Designing a minibinder against ribosomal protein eL33

An arginine on one of the target's strands, met by several binder side chains at once, was the most distinctive residue of this site. The target was large ribosomal subunit protein eL33 from Candidatus Altarchaeales, and the binder was a 63-residue miniprotein.

Target sequence: MKGKIVNYRGGKRTQYSNQMVVSLSESKNKDDAVKLIGSKVEWKTETDKKIAGKVSRAHGNNGCVLARFNRGLPGQSLGTDVEITGKGN

Starting binder: PNVALVLSEFLEPFPEREQNFYENKMFDILEAQEFNSKDEVLAMIKILYDKYYPEYLEFIAND

Backbone model:
């Protein structure tokens, strides 16, 4: 399924470039998001390389998830698509 | 076992700040290891929780 990168995960004074909030049209609530935890995520760079990661937990109550990537994502990833594949791997 | 799910379930009762702190300390460590059962994952989580608890206290005192 496809999601969109909404923002970097961050607090008031902290930002984690390898952790992203991902919005999915197919995930409407927290229960849907919990089912995605452990799923693989992939984002394609401009040079067709892939940055892989996993869904780490539900974010909020509107079906968003936190995804942890193996590397930091660049700012141009914001608003772009990610691919979410598998469940609970 | 689904290590991410086990960790998420362990952290669920905690306030969001505490969840964020421990996830950031534990997630990569847990994902890098192989476990035979959920109980092994939980045992490691409890070890790491105790290990990082003094650092968590420092974290909330400064924030």
């Amino acid at each position: 399924m496809k999601g969109k990168i909404v923002n970097y995960r961050g607090g008031k004074r902290t930002q984690y470039s390898n952790q992203m909030v991902v919005s999915l049209s197919e995930s409407k609530n927290k229960d849907d998001a919990v089912k995605l935890i452990g799923s693989k995520v992939e984002w394609k760079t401009e040079t067709d390389k892939k940055i892989a990661g996993k869904v780490s937990r539900a974010h909020g109550n509107n079906g968003c998830v936190l995804a942890r990537f193996n590397r930091g994502l660049p700012g141009q990833s914001l608003g772009t698509d990610v691919e979410i594949t598998g469940k609970g791997n | 076992p689904n290590v991410a799910l086990v960790l998420s379930e362990f952290l669920e009762p905690f306030p969001e700040r505490e969840q964020n702190f421990y996830e950031n300390k534990m997630f990569d460590i847990l994902e890098a290891q192989e476990f035979n059962s959920k109980d092994e994952v939980l045992a490691m989580i409890k070890i790491l929780y105790d290990k990082y608890y003094p650092e968590y206290l420092e974290f909330i005192a400064n924030d």

Every structure and outcome here was a computed prediction, and none was measured at the bench.

That arginine, Arg68, formed a basic patch with the target's Arg9 and Arg57. The starting binder faced it with helix 2, using Gln19, Asn20, Glu23, Asn24, Phe27 and Asp28, while Glu31 on the same helix paired with target Lys54. On binder helix 1, Leu5 rested against target Ile37 and Glu12 paired with target Lys30. Binder Asn2, in a loop, hydrogen-bonded to the backbone of target Ile37. Each round made an edit to the parent, meaning the best binder up to that point.

Round 1. Against the starting design, the Asn24Asp variant won on predicted affinity. The asparagine, on helix 2, had hydrogen-bonded to target Tyr16, Gln19 and Arg68 and leaned on Tyr16. Aspartate gave up Tyr16, kept the bond to target Gln19, and formed salt bridges with Arg9 and Arg68. The two side chains have nearly the same shape, so the gain probably came from placing a negative charge between the arginines. This variant became the parent.

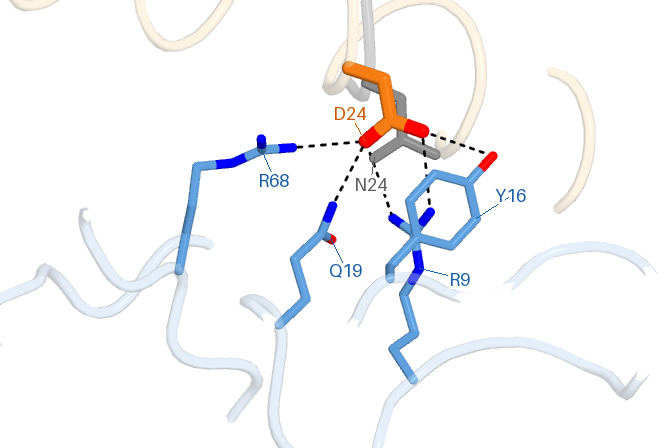
Asn24Asp, with the old side chain in gray, the new one in orange, and target Arg9, Tyr16, Gln19 and Arg68 in blue. Only one of the repeated predictions is pictured each time, with dashes for its possible hydrogen bonds; some don't hold up in repeat predictions, and the text doesn't count them.

Round 2. The Glu23Met form was predicted to perform worse against the target than the parent. This helix 2 glutamate had lain against target Arg57 and formed salt bridges with Arg57 and Arg68. Methionine, flexible but uncharged, only grazed those arginines and target Ser56. Binder Asp28 picked up a salt bridge with Arg68, which apparently did not cover the loss, and Glu23 stayed.

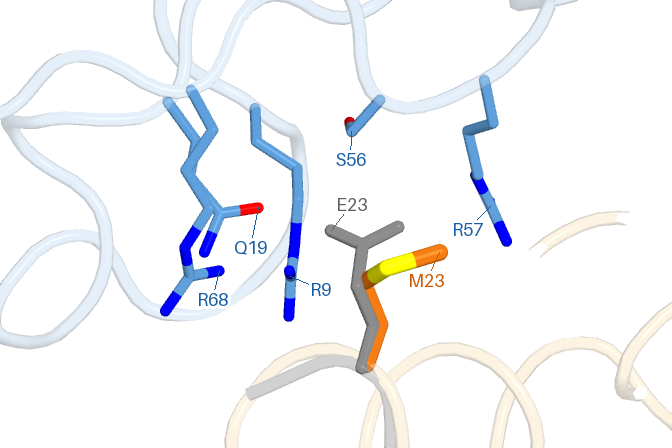
Glu23Met beside target Ser56, Arg57 and Arg68.

Round 3. Introducing Glu12Val lowered modelled binding. Glutamate had reached from helix 1 to form a salt bridge with target Lys30, whereas valine made no lasting contact with the target. A short hydrocarbon side chain has nothing to offer the charged tip of a lysine, which likely explains the decline. The edit was dropped.

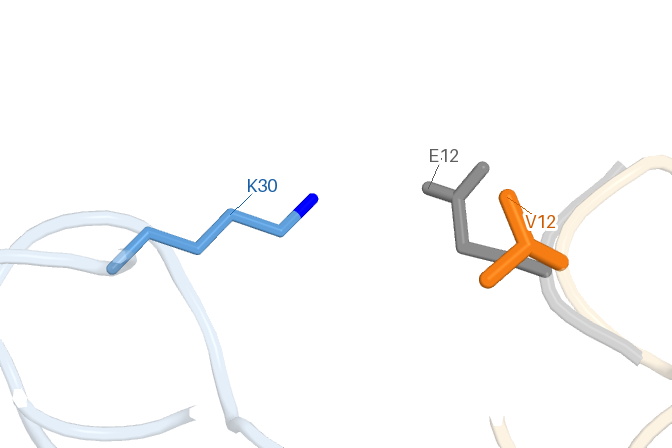
Glu12Val shown with target Lys30.

Round 4. With Asp24Pro, what came out was a steep decline in predicted binding. Aspartate had engaged target Arg9, Gln19 and Arg68, but the proline variant could not be placed reliably on the target, so its contacts could not be read. Proline both removes the charge and lacks the backbone amide hydrogen that a helix uses, and either could have mattered. The parent kept Asp24.

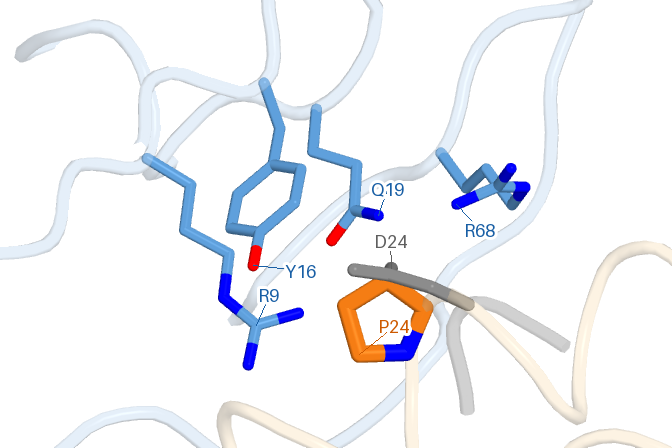
Asp24Pro with target Arg9, Tyr16, Gln19 and Arg68.

Round 5. As a result of Glu23Tyr, computed affinity was lost. Tyrosine hydrogen-bonded to target Ser56 and lay against Ser56 and Arg57, but the glutamate's salt bridges with Arg57 and Arg68 were gone. Binder Asp28 again paired with Arg68. Surface contact seemed an inadequate substitute for charge in so basic a patch, and the edit was set aside.

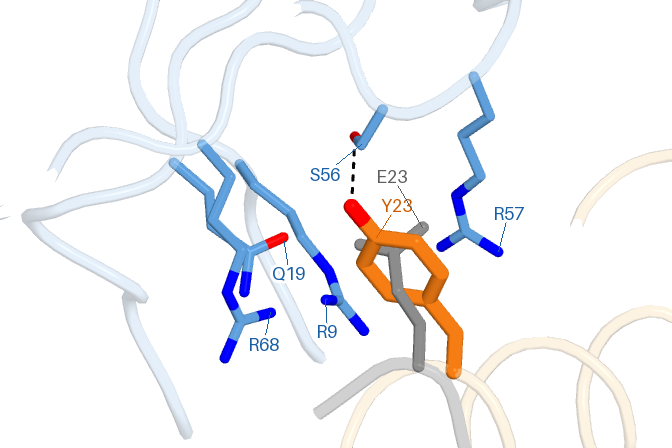
Glu23Tyr near target Ser56, Arg57 and Arg68.

Round 6. In terms of predicted binding, Leu5Phe made the binder superior to the parent. Leucine on helix 1 had touched only target Ile37, while phenylalanine spread across Val34, Ile37 and Asn89. Binder Asn2 also gained a hydrogen bond to the backbone of target Gly88. The broad ring plausibly covered this largely hydrophobic spot more fully. Phe5 was carried forward alongside Asp24.

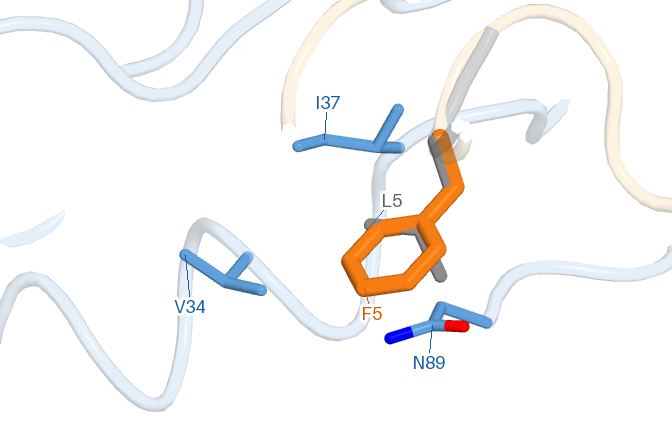
Leu5Phe with target Val34, Ile37 and Asn89.

Round 7. Against the new parent, the Phe27Met variant lost on modelled affinity. The phenylalanine on helix 2 had covered target Ser56 and Arg68, and methionine kept only Arg68. Elsewhere, binder Asn2 lost its bond to target Gly88. A flat ring can lie along an arginine and reach a neighbor too, which a narrow, flexible chain may do less well. Phe27 was retained.

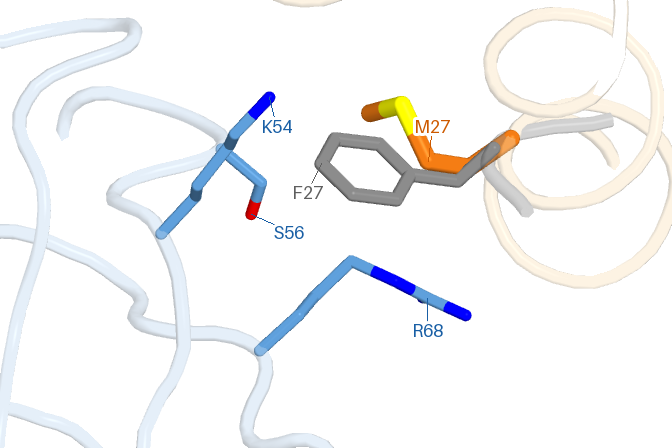
Phe27Met alongside target Lys54, Ser56 and Arg68.

Round 8. The Asn2Tyr form performed far worse than the parent in the predictions. From its loop, asparagine had hydrogen-bonded to the backbone of target Ile37 and Gly88. With tyrosine, no trustworthy arrangement of the complex emerged. A compact amide suits an exposed backbone and a bulky ring may not have fitted, though there were no new contacts to check that idea against. The edit was discarded.

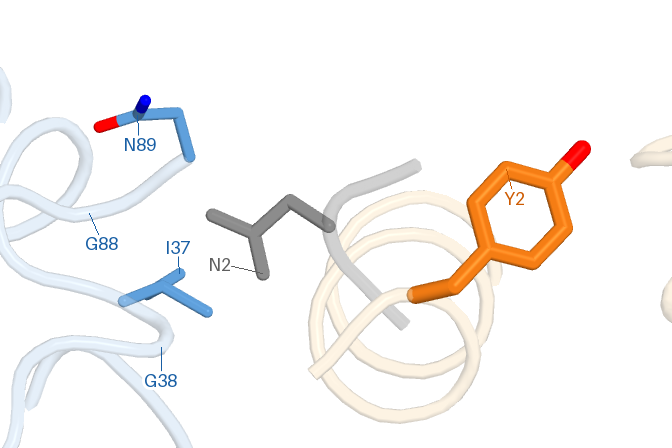
Asn2Tyr with target Ile37, Gly38, Gly88 and Asn89.

Round 9. Introducing Asp24Ser sharply lowered expected binding. Serine merely brushed target Arg68, giving up the aspartate's salt bridges and its hydrogen bond to target Gln19. Nearby binder residues rearranged: Gln19 gained a bond to target Arg57, Asn20 and Glu23 engaged target Arg9, and Glu23 lost its bond to target Ser56. The new links apparently could not replace a charge at position 24, and the parent stood.

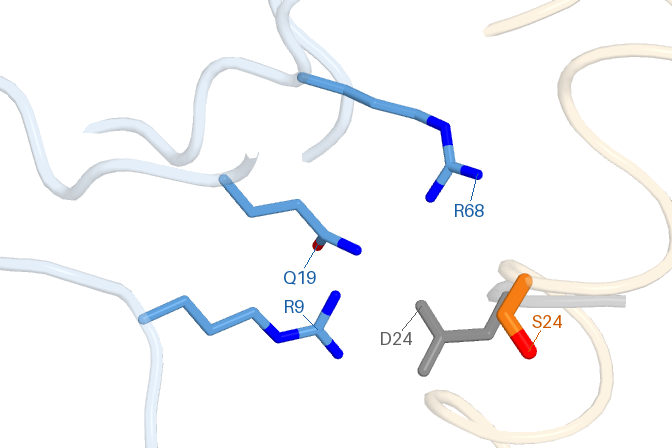
Asp24Ser beside target Arg9, Gln19 and Arg68.

Round 10. Ala4Ile brought a decline in computed binding. Alanine on helix 1 had made only glancing contact with target Ile37, Gly38, Val55 and Ser56. Isoleucine pressed against Ile37, Gly38, Lys54 and Ser56, but binder Asn2 lost its bond to target Gly88. The extra bulk may have nudged this end of the binder out of position, so that added contact brought no net benefit. Ala4 remained.

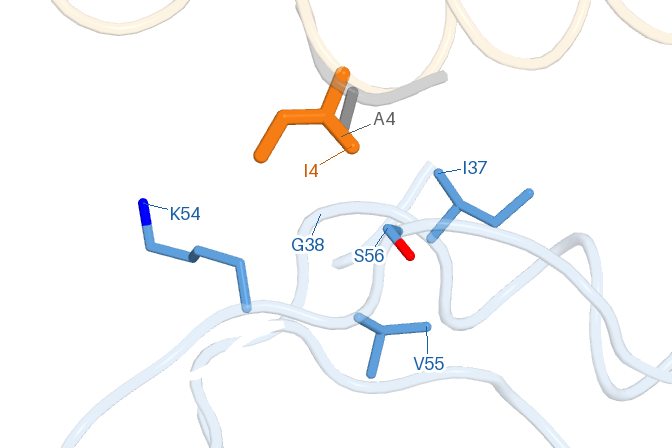
Ala4Ile with target Ile37, Gly38, Lys54, Val55 and Ser56.

Round 11. As a result of Phe27His, a great deal of predicted affinity was lost. Histidine still lay against target Arg68 but no longer covered Ser56, and binder Glu23 stopped packing against Arg68. Like methionine, the smaller and more polar ring kept only part of the phenylalanine's footprint, suggesting that a broad nonpolar face mattered here. The edit was not kept.

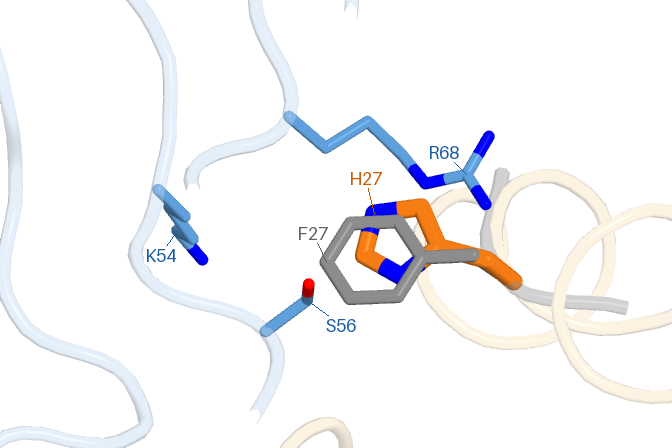
Phe27His near target Lys54, Ser56 and Arg68.

Round 12. For binding the target, Glu23His was predicted to make the binder inferior to the parent. Glutamate had hydrogen-bonded to target Ser56 and met Arg57 and Arg68 through both packing and salt bridges. Histidine kept only the packing against Arg57, while binder Asp28 again paired with Arg68. Being mostly neutral, histidine presumably could not balance the arginines as the acid had, and Glu23 stayed.

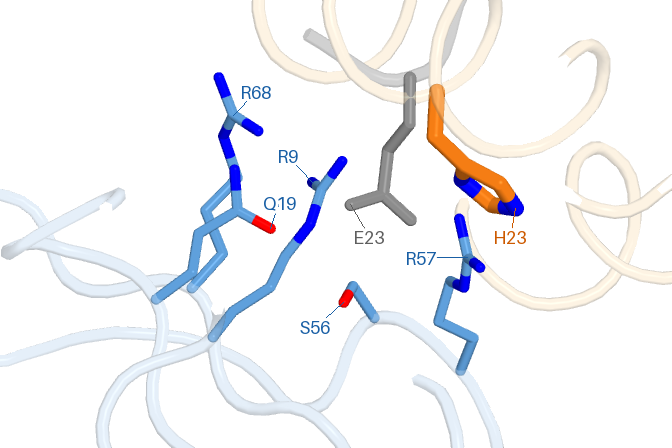
Glu23His shown with target Ser56, Arg57 and Arg68.

Round 13. Against the parent, the Ala4Glu variant lost heavily on computed affinity. Where alanine had hardly touched the target, glutamate rested on Gly38 and formed a salt bridge with Lys54. Binder Asn20 and Glu23 gained links to target Arg9, but Glu23 lost its packing against Arg68, and Asn2 lost its bond to target Gly88. Both larger residues tried at position 4 cost that bond, hinting at limited room, although the contacts did not fully explain so large a drop. The parent was unchanged.

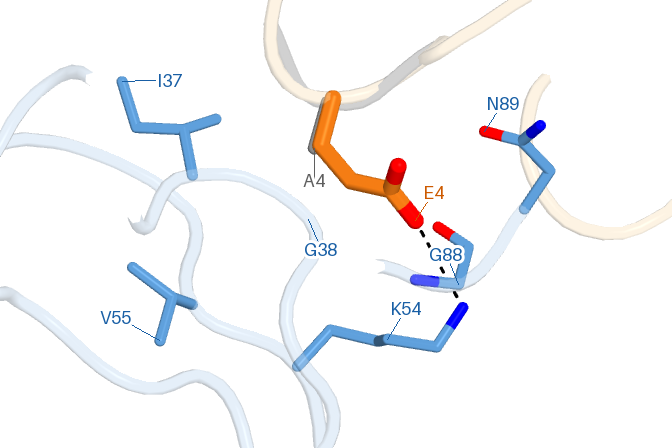
Ala4Glu with target Ile37, Gly38, Lys54 and Gly88.

Round 14. The Glu12Pro form was modelled as performing far worse against the target than the parent. Like valine, proline lost the salt bridge with target Lys30 and found no stable contact of its own. Binder Gln19 and Glu23 gained links to target Arg57 and Arg9, respectively, without rescuing it. Proline may have distorted helix 1 as well as removing the charge, and the edit was rejected.

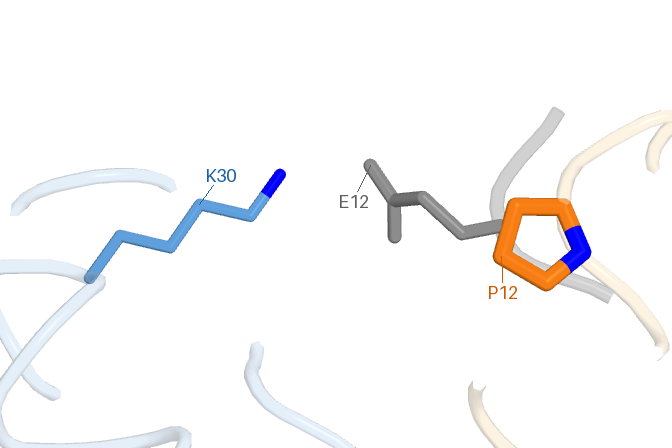
Glu12Pro and target Lys30.

Round 15. Introducing Glu9Gln raised predicted binding. The glutamate on helix 1 had made no persistent contact with the target, and glutamine only skimmed target Val34, so direct contacts did little to explain the gain. One possibility is that a neutral amide was easier to accommodate than a charge beside a hydrophobic surface. Gln9 joined Phe5 and Asp24 in the parent.

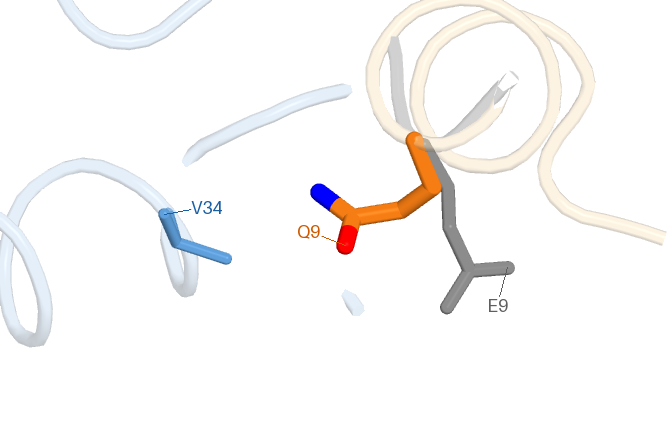
Glu9Gln shown with target Val34.

Round 16. Reverting to the starting residue with Asp24Asn gave a large decline in modelled binding. Asparagine recovered its contacts with target Tyr16 and hydrogen-bonded to target Gln19 and Arg68, but the aspartate's salt bridges vanished. Binder Asn20 and Glu23 engaged target Arg9, as they had with serine. This mirrored round 1 in a different parent and strengthened the case that charge was what counted. Asp24 was kept.

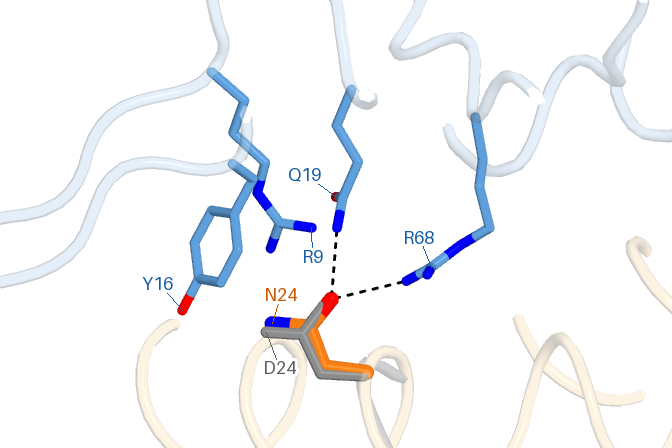
Asp24Asn beside target Arg9, Tyr16, Gln19 and Arg68.

Round 17. As a result of Asp24Thr, expected affinity fell steeply. In place of the aspartate's salt bridges and hydrogen bond, threonine made only faint contact with target Tyr16, Gln19 and Arg68. Binder Glu23 gained a salt bridge with target Arg9 but lost the one with Arg68. As with serine, a hydroxyl seemed unable to stand in for a carboxylate, and the edit was dropped.

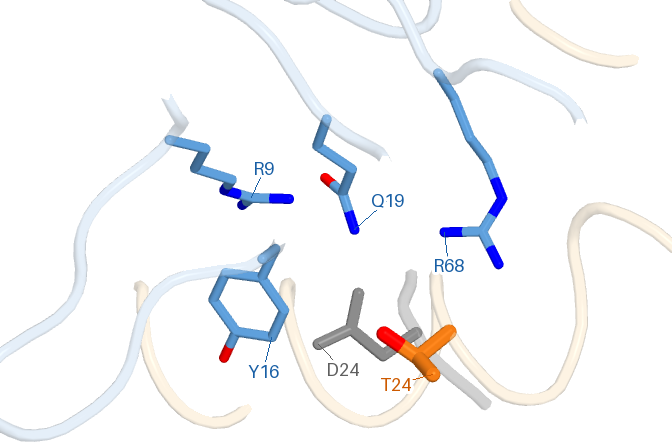
Asp24Thr near target Arg9, Tyr16, Gln19 and Arg68.

Round 18. Tried again on the current parent, Glu23Tyr made the binder far inferior in predicted binding. Tyrosine hydrogen-bonded to the backbone of target Ser56 and leaned on Arg57, without the glutamate's salt bridges. Binder Asp28 paired with target Arg68, but binder Ser8 lost contact with target Ile37, and binder Gln19 lost a backbone hydrogen bond with Arg57. These wider losses may explain why the penalty exceeded that of round 5. The parent stood.

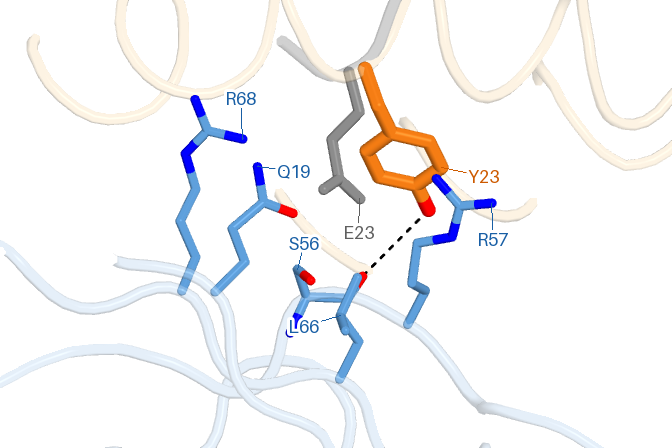
Glu23Tyr with target Gln19, Ser56, Arg57, Leu66 and Arg68.

Round 19. Against the parent, the Glu23Phe variant lost by a wide margin on predicted affinity. The ring settled against target Ser56 and Arg57 but could form neither the glutamate's salt bridges nor its hydrogen bond. Binder Ser8, Gln19 and Asp28 changed just as in round 18. The similar outcome with and without a ring hydroxyl pointed again to the missing charge, and Glu23 was retained.

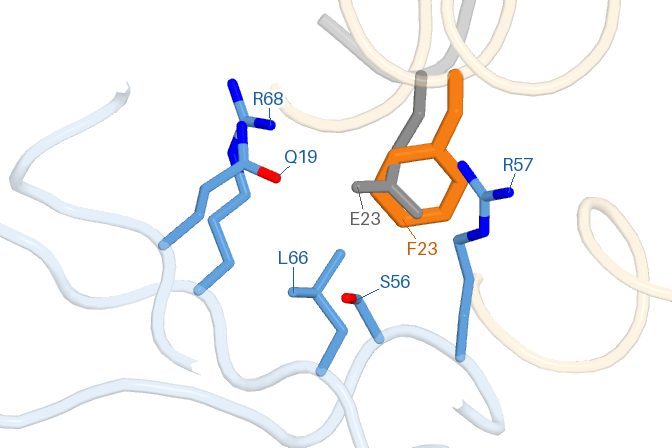
Glu23Phe with target Gln19, Ser56, Arg57, Leu66 and Arg68.

The best design overall came from round 15 and carried Leu5Phe, Glu9Gln and Asn24Asp. It was predicted to bind far better than the starting design, and its interface was modelled with confidence.

Final binder: PNVAFVLSQFLEPFPEREQNFYEDKMFDILEAQEFNSKDEVLAMIKILYDKYYPEYLEFIAND

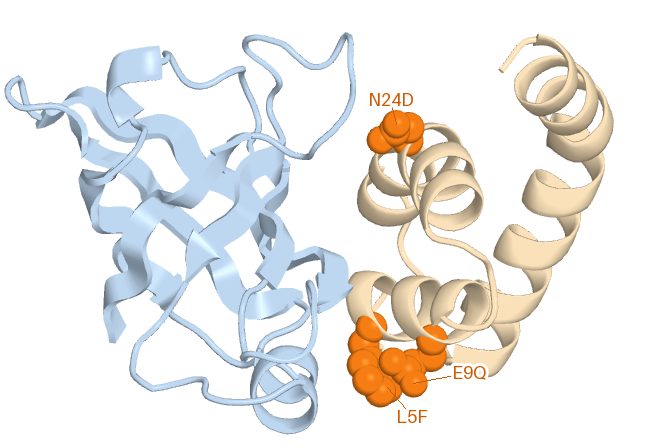
The whole final complex, with the target in pale blue, the binder in pale orange, and the side chains changed from the start as orange spheres.

Above all, the predictions favored acidic side chains on binder helix 2 facing the target's arginines. Position 24 called for aspartate, which bridged target Arg9 and Arg68 and hydrogen-bonded to target Gln19. Position 23 called for glutamate, which bridged target Arg57 and Arg68 and hydrogen-bonded to Ser56. Every replacement tried for either acid did worse, even when neighbors found new contacts. Beside them, position 27 favored phenylalanine, whose ring covered both target Ser56 and Arg68.

Along helix 1 and the loop before it, the predictions favored asparagine at position 2 for the target's backbone, a small alanine at 4, phenylalanine at 5 over target Val34 and Ile37, neutral glutamine at 9, and glutamate at 12 for target Lys30. Binder Ser8, Gln19, Asn20 and Glu31 also contacted the target but were never edited, so their preferences remained untested. The changes to avoid, by these predictions, were removing the acid at 12, 23 or 24, putting proline at the helical positions 12 or 24, adding bulk at 2 or 4, and trading the ring at 27 for something narrower or more polar.